# Side-chain swaps in a nanobody against a YCII-related domain-containing protein

The target is a YCII-related domain-containing protein from Hyphomicrobiales: MLIVRLAYNAPGKENERAQNLAAHSAHLRSGMAKLLQSGPIYAADGERVGALIVFDAQDFAEVEAFSAADPFVSSGVYNEVRLMRWEKTIG

The starting nanobody, numbered sequentially along its chain, is: QVQLVESGGGLVQAGGSLRLSCAASGITFSDSTMAWYRQDPGKQRALVARIFSDGSTYYDDSVKGRFTISRDNAKNTVHLQMNSLKPEDTAVYYCNADDFPTDGSYWGQGTQVTVSS

Co-folded model of the target and the binder:
Amino acid sequence: MLIVRLAYNAPGKENERAQNLAAHSAHLRSGMAKLLQSGPIYAADGERVGALIVFDAQDFAEVEAFSAADPFVSSGVYNEVRLMRWEKTIG
Amino acid sequence: QVQLVESGGGLVQAGGSLRLSCAASGITFSDSTMAWYRQDPGKQRALVARIFSDGSTYYDDSVKGRFTISRDNAKNTVHLQMNSLKPEDTAVYYCNADDFPTDGSYWGQGTQVTVSS
């Protein structure tokens, strides 16, 4: 199934982002979950607000485990994470 | 190692022009979103202009029609052409890169722009 993760940035976490970036990058490439698409997201006012990932996963539990192990989640770089099933109909 | 090096700042009279440049290394520049931010003393950095990997742009309302952001993917550089400068444009200007796909965000050291009346 396709699962979308929206992760939103906490304000004032630039130091934590810098400290955890290498571990976060390694986590995304670890093969723990199958990432189909990943990228930053921006608000209409041009501000960077977070990141979006599309997973090909067996269930929500697989993506929940990936997210719990994400250094940006555990360090508080992300202060909100939303998981949703996505049905791709066009594209 | 990611490096962003700003240049082109300085002192200029109101109504004058400056061109800021930022040289980037250690990122996949053609896939990165580049921006210029400004910082006033005691304030958080504020977005001035952004240029996405597809070349589309965003400008803060205070600089529209006066500033132009551009990128050169062959030279790994981003520029800010600053025209019709006002004393209110006085700030430290920072180059920013959002590196795709690492979800990294990187900053330069900043360059001072001072506009005298």

Nothing here was measured: all structures and effects on binding are model predictions.

## 1. F52I

The F52I mutant is predicted to bind the target worse. In CDR2, the binder's Phe52 rests against Tyr42 on a target strand. With isoleucine, the model cannot place the binder reliably. A branched aliphatic side chain may be a poor substitute for a flat ring beside tyrosine.

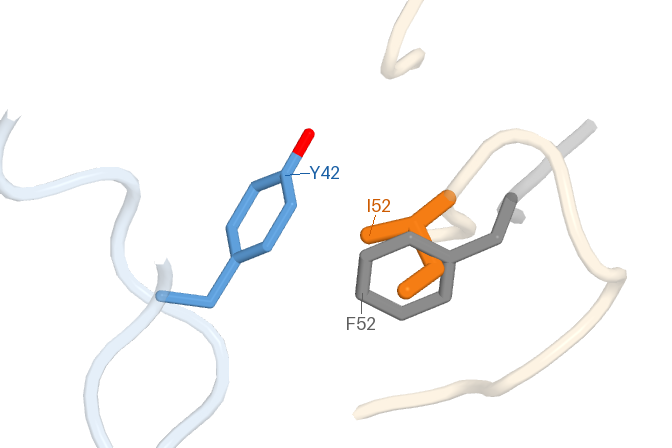
F52I beside target Tyr42, with the old side chain gray, the new one orange and target residues blue. Only one of the repeated predictions is pictured each time, with dashes for its possible hydrogen bonds; the text follows the consensus of the predictions, so the two can differ.

## 2. F52L, Y58N, D103T

By the model's reckoning, this mutant is a weaker binder than the running best, still the starting design. Besides Phe52, it replaces CDR2's Tyr58, which lies against target Asp45 and Gly46 and hydrogen-bonds to the Asp45 backbone. It also replaces CDR3's Asp103, which forms salt bridges with target Arg17 and Arg48, hydrogen-bonds to Tyr78 and touches Phe72. No dependable pose emerges, and any of these swaps could be responsible.

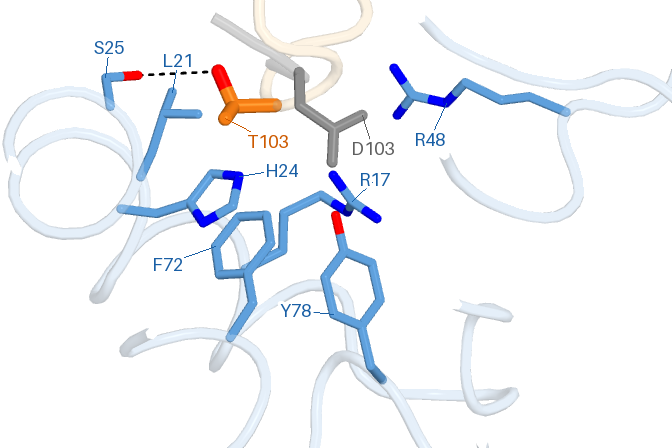
D103T with target Arg17, His24, Arg48, Phe72 and Tyr78.

## 3. R50P

Against the running best, R50P roughly ties on predicted affinity and is not kept. The binder's Arg50, in CDR2, leans on target Tyr42 and hydrogen-bonds to the Gly46 backbone. Proline only grazes Gly46, and the binder's Tyr58 loses part of its hold on that loop. New contacts, from binder Leu47 to target Glu47 and binder Asp103 to target His24, may compensate.

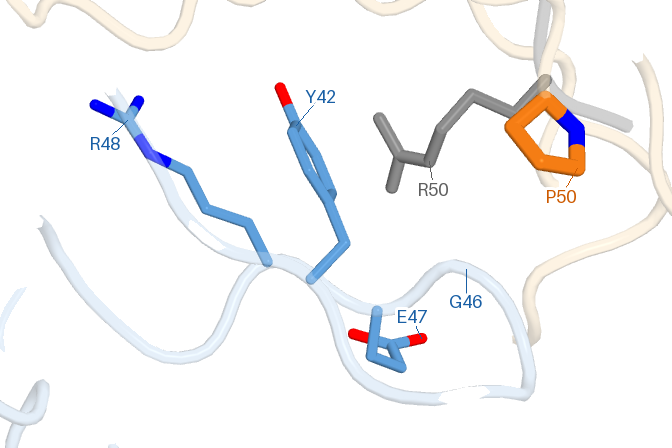
R50P with target Tyr42, Gly46, Glu47 and Arg48.

## 4. D103W

D103W is predicted to disfavor binding, and the pose becomes uncertain. The swap replaces a carboxylate between the target's arginines with a bulky ring, which probably suits these polar surroundings badly.

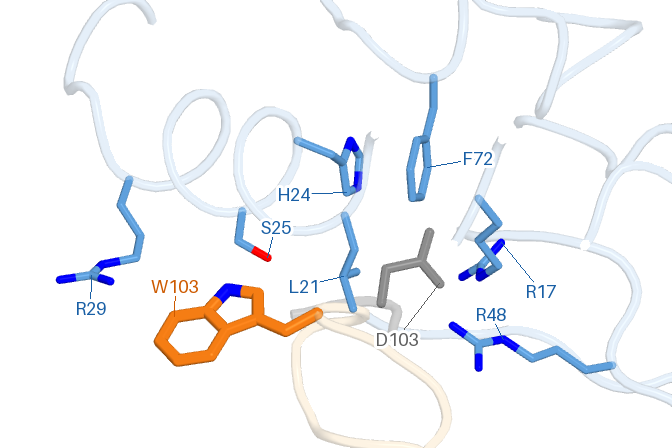
D103W with target Arg17, His24, Arg48 and Phe72.

## 5. D103R

For the D103R mutant, predicted binding deteriorates, again without a reliable pose. A long, positive side chain would be expected to crowd and repel target Arg17 and Arg48, the aspartate's former partners.

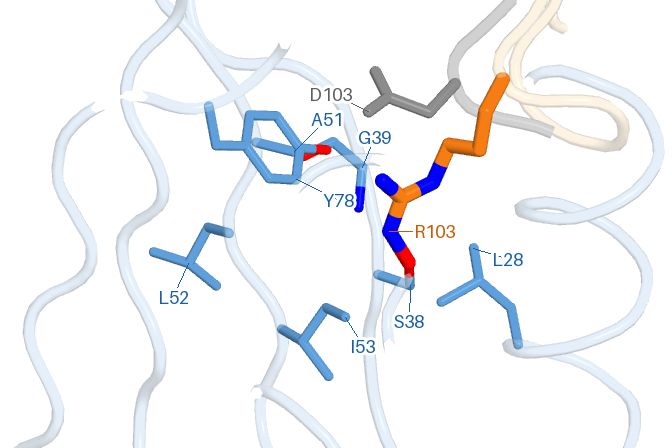
D103R with target Leu28, Ser38, Ile53 and Tyr78.

## 6. T33L, Y58N, D98W

With these swaps in place, the model suggests weaker binding and finds no settled pose. The binder's Thr33, in CDR1, touches target Tyr42, while Asp98 in CDR3 hydrogen-bonds to that tyrosine and forms a salt bridge with target Arg48. Tryptophan cannot supply that charge, though the changes at 33 and 58 may also matter.

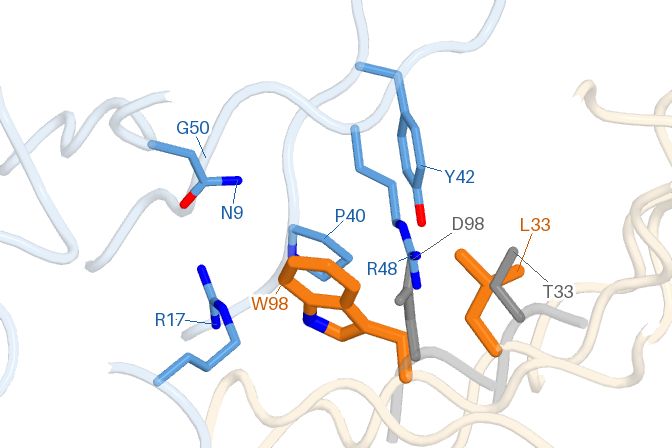
D98W and T33L with target Pro40, Tyr42 and Arg48.

## 7. Y58D, P101T, G104D

This mutant is expected to bind the target worse. In CDR3, the binder's Pro101 brushes target Arg29, and the Gly104 backbone hydrogen-bonds to target Arg48. The new arrangement is uncertain. Aspartate at 58 might repel target Asp45, and replacing proline and glycine might reshape CDR3, but these effects cannot be separated.

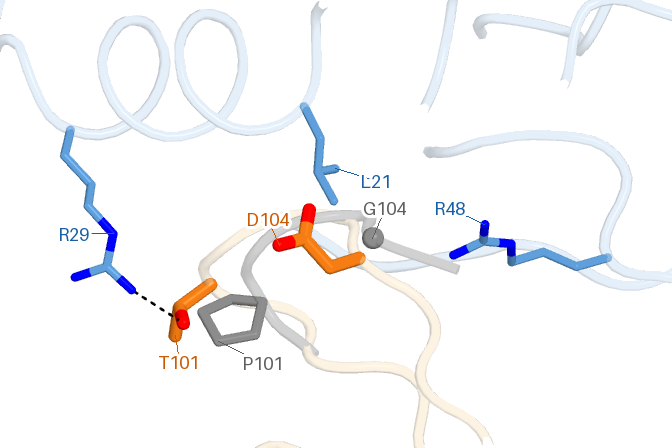
G104D and P101T with target Leu21, Arg29 and Arg48.

## 8. F100W, G104Y, Y106M

The model rates this mutant a weaker binder than the running best. In CDR3, the binder's Phe100 covers target Ser38, Gly39 and Pro40, and Tyr106 meets Leu21 on a target helix. The mutant cannot be placed with confidence. Added bulk at 100 and 104 is a possible cause, as is losing the ring at 106.

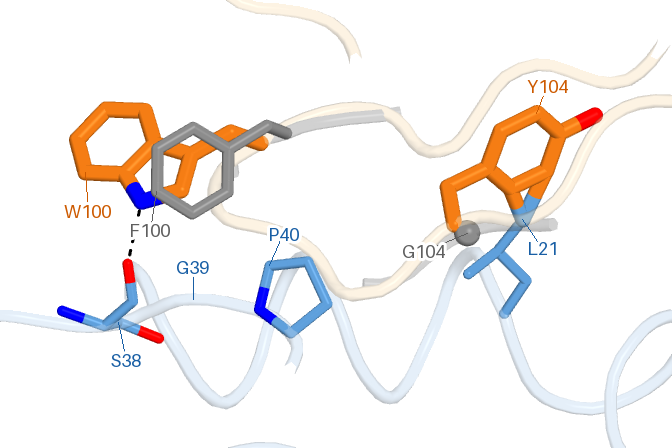
F100W and G104Y with target Leu21, Ser38, Gly39 and Pro40.

## 9. D98N, P101L, D103E

Against the running best, this mutant loses on predicted affinity and has no trustworthy pose. The aspartate swaps look mild, yet Asn98 gives up the charge that pairs with target Arg48, and Glu103 extends a side chain already within reach of its partners. Leu101 may contribute too.

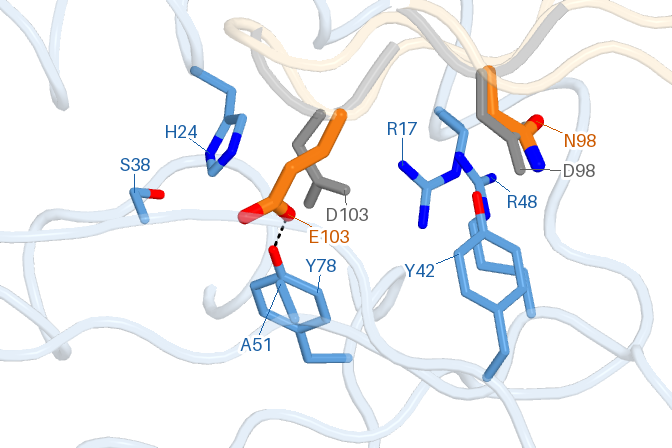
D103E and D98N with target Arg17, Tyr42, Arg48 and Tyr78.

## 10. R50A

R50A disfavors binding in the model and leaves the pose unresolved. Alanine cannot reproduce arginine's reach to target Tyr42 and Gly46. Neither can proline, however, which was tolerated, so the lost contacts alone do not explain this result.

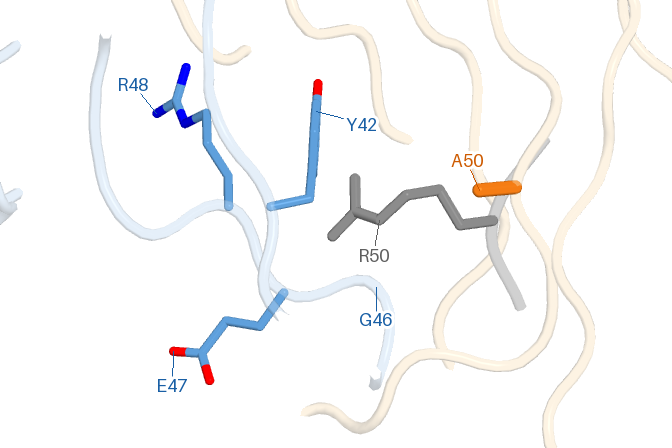
R50A with target Tyr42, Gly46, Glu47 and Arg48.

## 11. F100H

For the F100H mutant, predicted binding improves, and it becomes the running best. Histidine keeps the contact with target Pro40 but releases Ser38 and Gly39. Target Arg48 now hydrogen-bonds to the binder's Ser105 instead of the Gly104 backbone. A smaller, more polar ring may let CDR3 settle more comfortably, even though it covers less of the target.

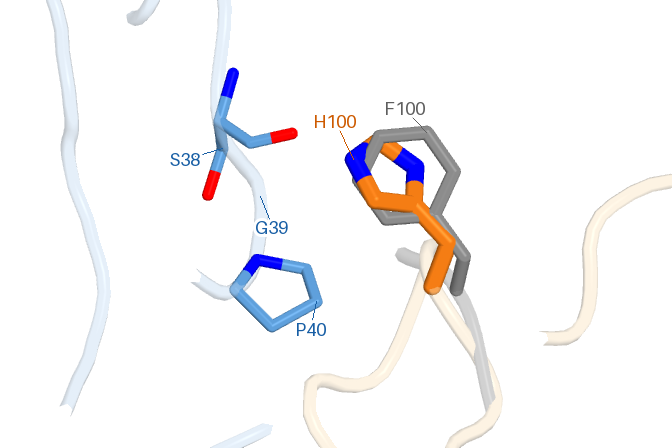
F100H with target Ser38, Gly39 and Pro40.

## 12. T33A, D103N, S105I

With these swaps in place, the binder is predicted to bind better, and all are carried forward. The binder's Asn103 gives up the salt bridge to target Arg17 but hydrogen-bonds to Arg17, His24 and Tyr78, keeping its backbone bond to Arg17. An amide of aspartate's size can both donate and accept, which may suit this site.

The binder's Ile105 trades serine's hydrogen bond for packing against target Arg17 and Arg48, while Ala33 only skims Tyr42. Hydrogen bonds appear from binder Tyr37 to target Glu47 and from binder His100 to target Tyr42. The binder's Thr102 and Tyr106 stop packing against target Ser25 and Leu21, respectively. No single swap can be credited.

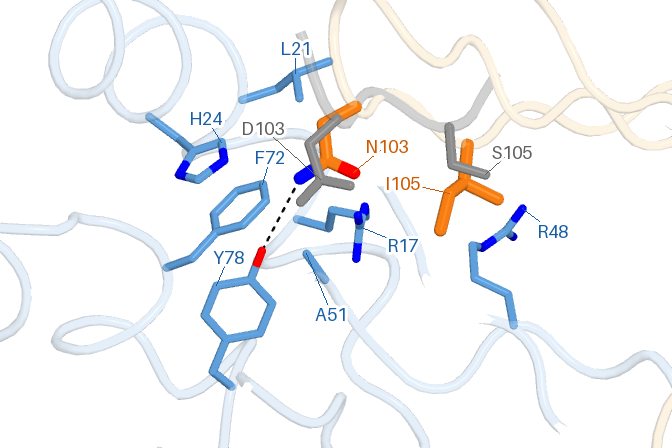
D103N and S105I with target Arg17, His24, Arg48 and Tyr78.

## 13. A33L, R50W, I105D

This mutant is predicted to bind far worse, with no credible pose. Leucine and tryptophan may crowd target Tyr42 and the loop after it, where the binder had Ala33 and Arg50. Aspartate at 105 offers a charge to the target's arginines but removes the isoleucine that lay against them.

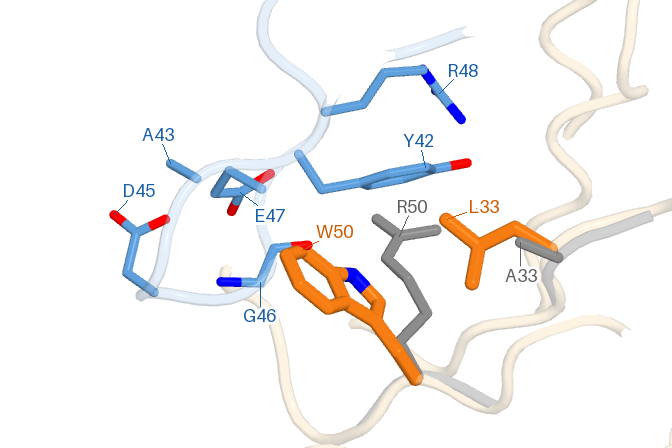
R50W and A33L, laid onto the earlier design's pose, with target Tyr42, Asp45, Gly46 and Arg48.

## 14. P101V, N103D, I105N

By the model's reckoning, this mutant binds more weakly than the running best. The binder's Val101 preserves the backbone hydrogen bond that Pro101 now makes to target Arg29. Asp103 restores salt bridges to target Arg17 and Arg48 but loses Tyr78, and Asn105 hardly reaches either arginine. The regained charge pairs apparently do not offset the other changes.

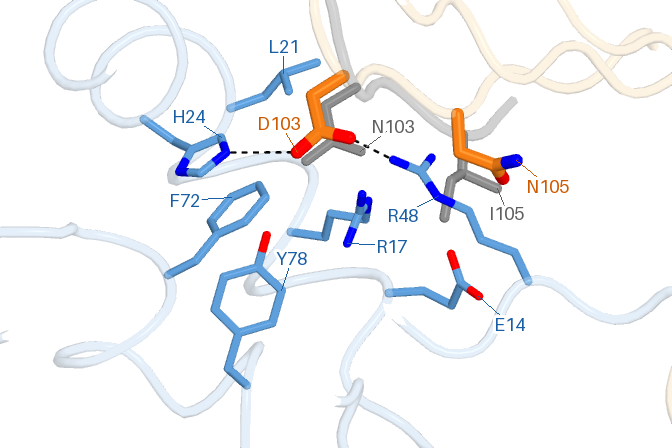
N103D and I105N with target Arg17, His24, Arg48 and Tyr78.

## 15. S53T, P101Q, T102V

Against the running best, this mutant wins on predicted affinity by a wide margin, and all its swaps are kept. The binder's position 53, in CDR2, has no lasting target contact before or after, and Gln101 retains the backbone bond to target Arg29. Val102 lightly touches target Leu21 and Ser25, where threonine made a backbone hydrogen bond to Ser25. The binder's Ile105 slips off target Arg48. These contacts do not explain so large a gain.

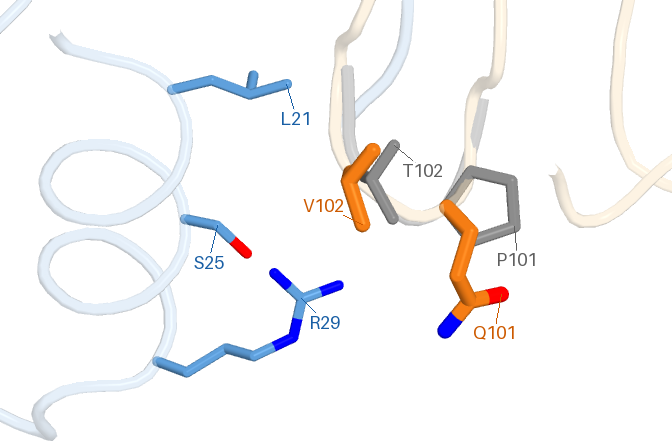
T102V and P101Q with target Leu21, Ser25 and Arg29.

## 16. F52S, D98S, G104L

Together these swaps strongly disfavor predicted binding, and the binder adopts a different pose. Phe52 and Asp98 both held target Tyr42, and Asp98 also paired with Arg48. Now Ser52 grazes target Glu64 and Ser98 has no steady partner. Leu104 meets target Glu80, whereas glycine sat close to Arg17 and Leu21. Removing anchors while adding bulk probably dislodges the binder.

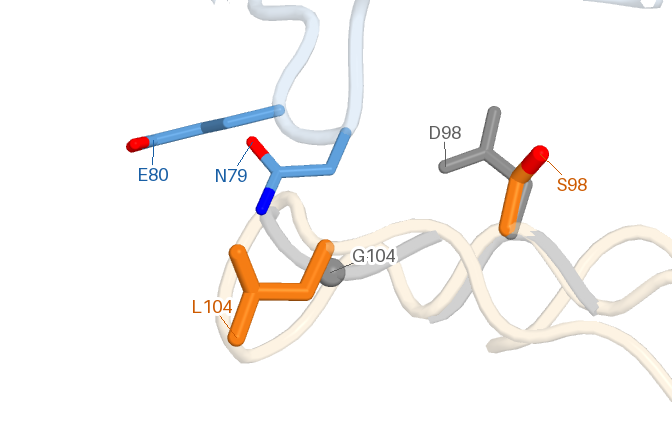
D98S and G104L, with the old binder laid onto the new pose, near target Asn79 and Glu80.

## 17. V102T

For the V102T mutant, predicted binding deteriorates. Threonine still brushes target Leu21 but no longer Ser25, and the binder's Asn103 loses its hydrogen bond to target Tyr78 while settling against His24. The swap essentially exchanges a methyl for a hydroxyl, so a nonpolar group seems preferable beside this helix. This reversal supports a share for Val102 in the gain of mutant 15.

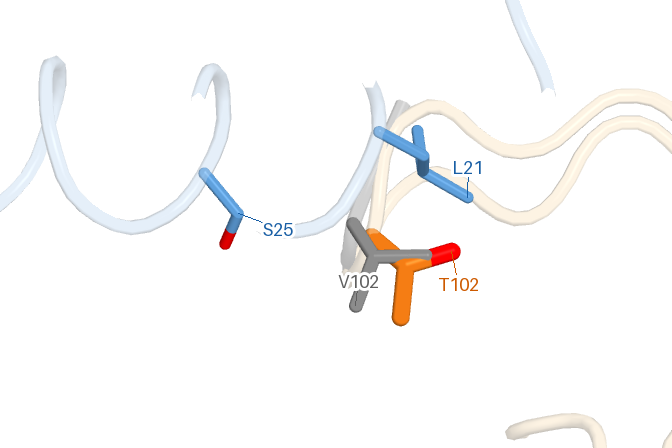
V102T with target Leu21 and Ser25.

## The final design

The best design overall is mutant 15, carrying T33A, S53T, F100H, P101Q, T102V, D103N and S105I. It is predicted to bind far better than the start, with a confidently modelled interface.

Its sequence is: QVQLVESGGGLVQAGGSLRLSCAASGITFSDSAMAWYRQDPGKQRALVARIFTDGSTYYDDSVKGRFTISRDNAKNTVHLQMNSLKPEDTAVYYCNADDHQVNGIYWGQGTQVTVSS

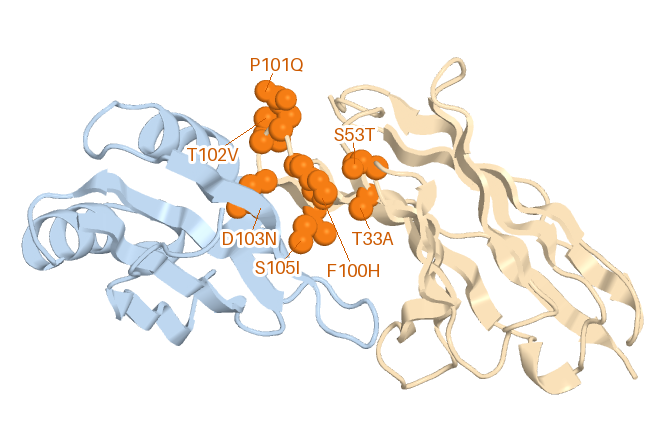
The final complex, with the target pale blue, the binder pale orange and side chains that differ from the start as orange spheres.

## What this target wants

Around target Tyr42 and the following loop, the predictions favor keeping an aromatic ring at binder position 52, along with Tyr58 and Asp98, which also pairs with target Arg48. The latter two were only changed in combination, so their individual weight is uncertain. Arg50 reaches Tyr42 and Gly46, though proline is tolerated there. The binder's framework adds Tyr37 and Leu47 against target Glu47, and Arg45 paired with target Glu14.

In CDR3, the predictions favor histidine over phenylalanine at 100, beside target Pro40, and valine over threonine at 102, beside target Leu21. The best combination also has a compact hydrogen-bonding asparagine at 103, among target Arg17, His24, Arg48 and Tyr78, and a nonpolar isoleucine at 105 against Arg17. Position 101 holds target Arg29 through its backbone.

The predictions argue against bulky or positive side chains at 103, isoleucine at 52 and alanine at 50. Every mutant that put leucine at 33 or replaced Gly104 also fared worse, though always alongside other swaps. Despite the target's arginines, adding negative charge to CDR3 brought no predicted gain in the combinations tried.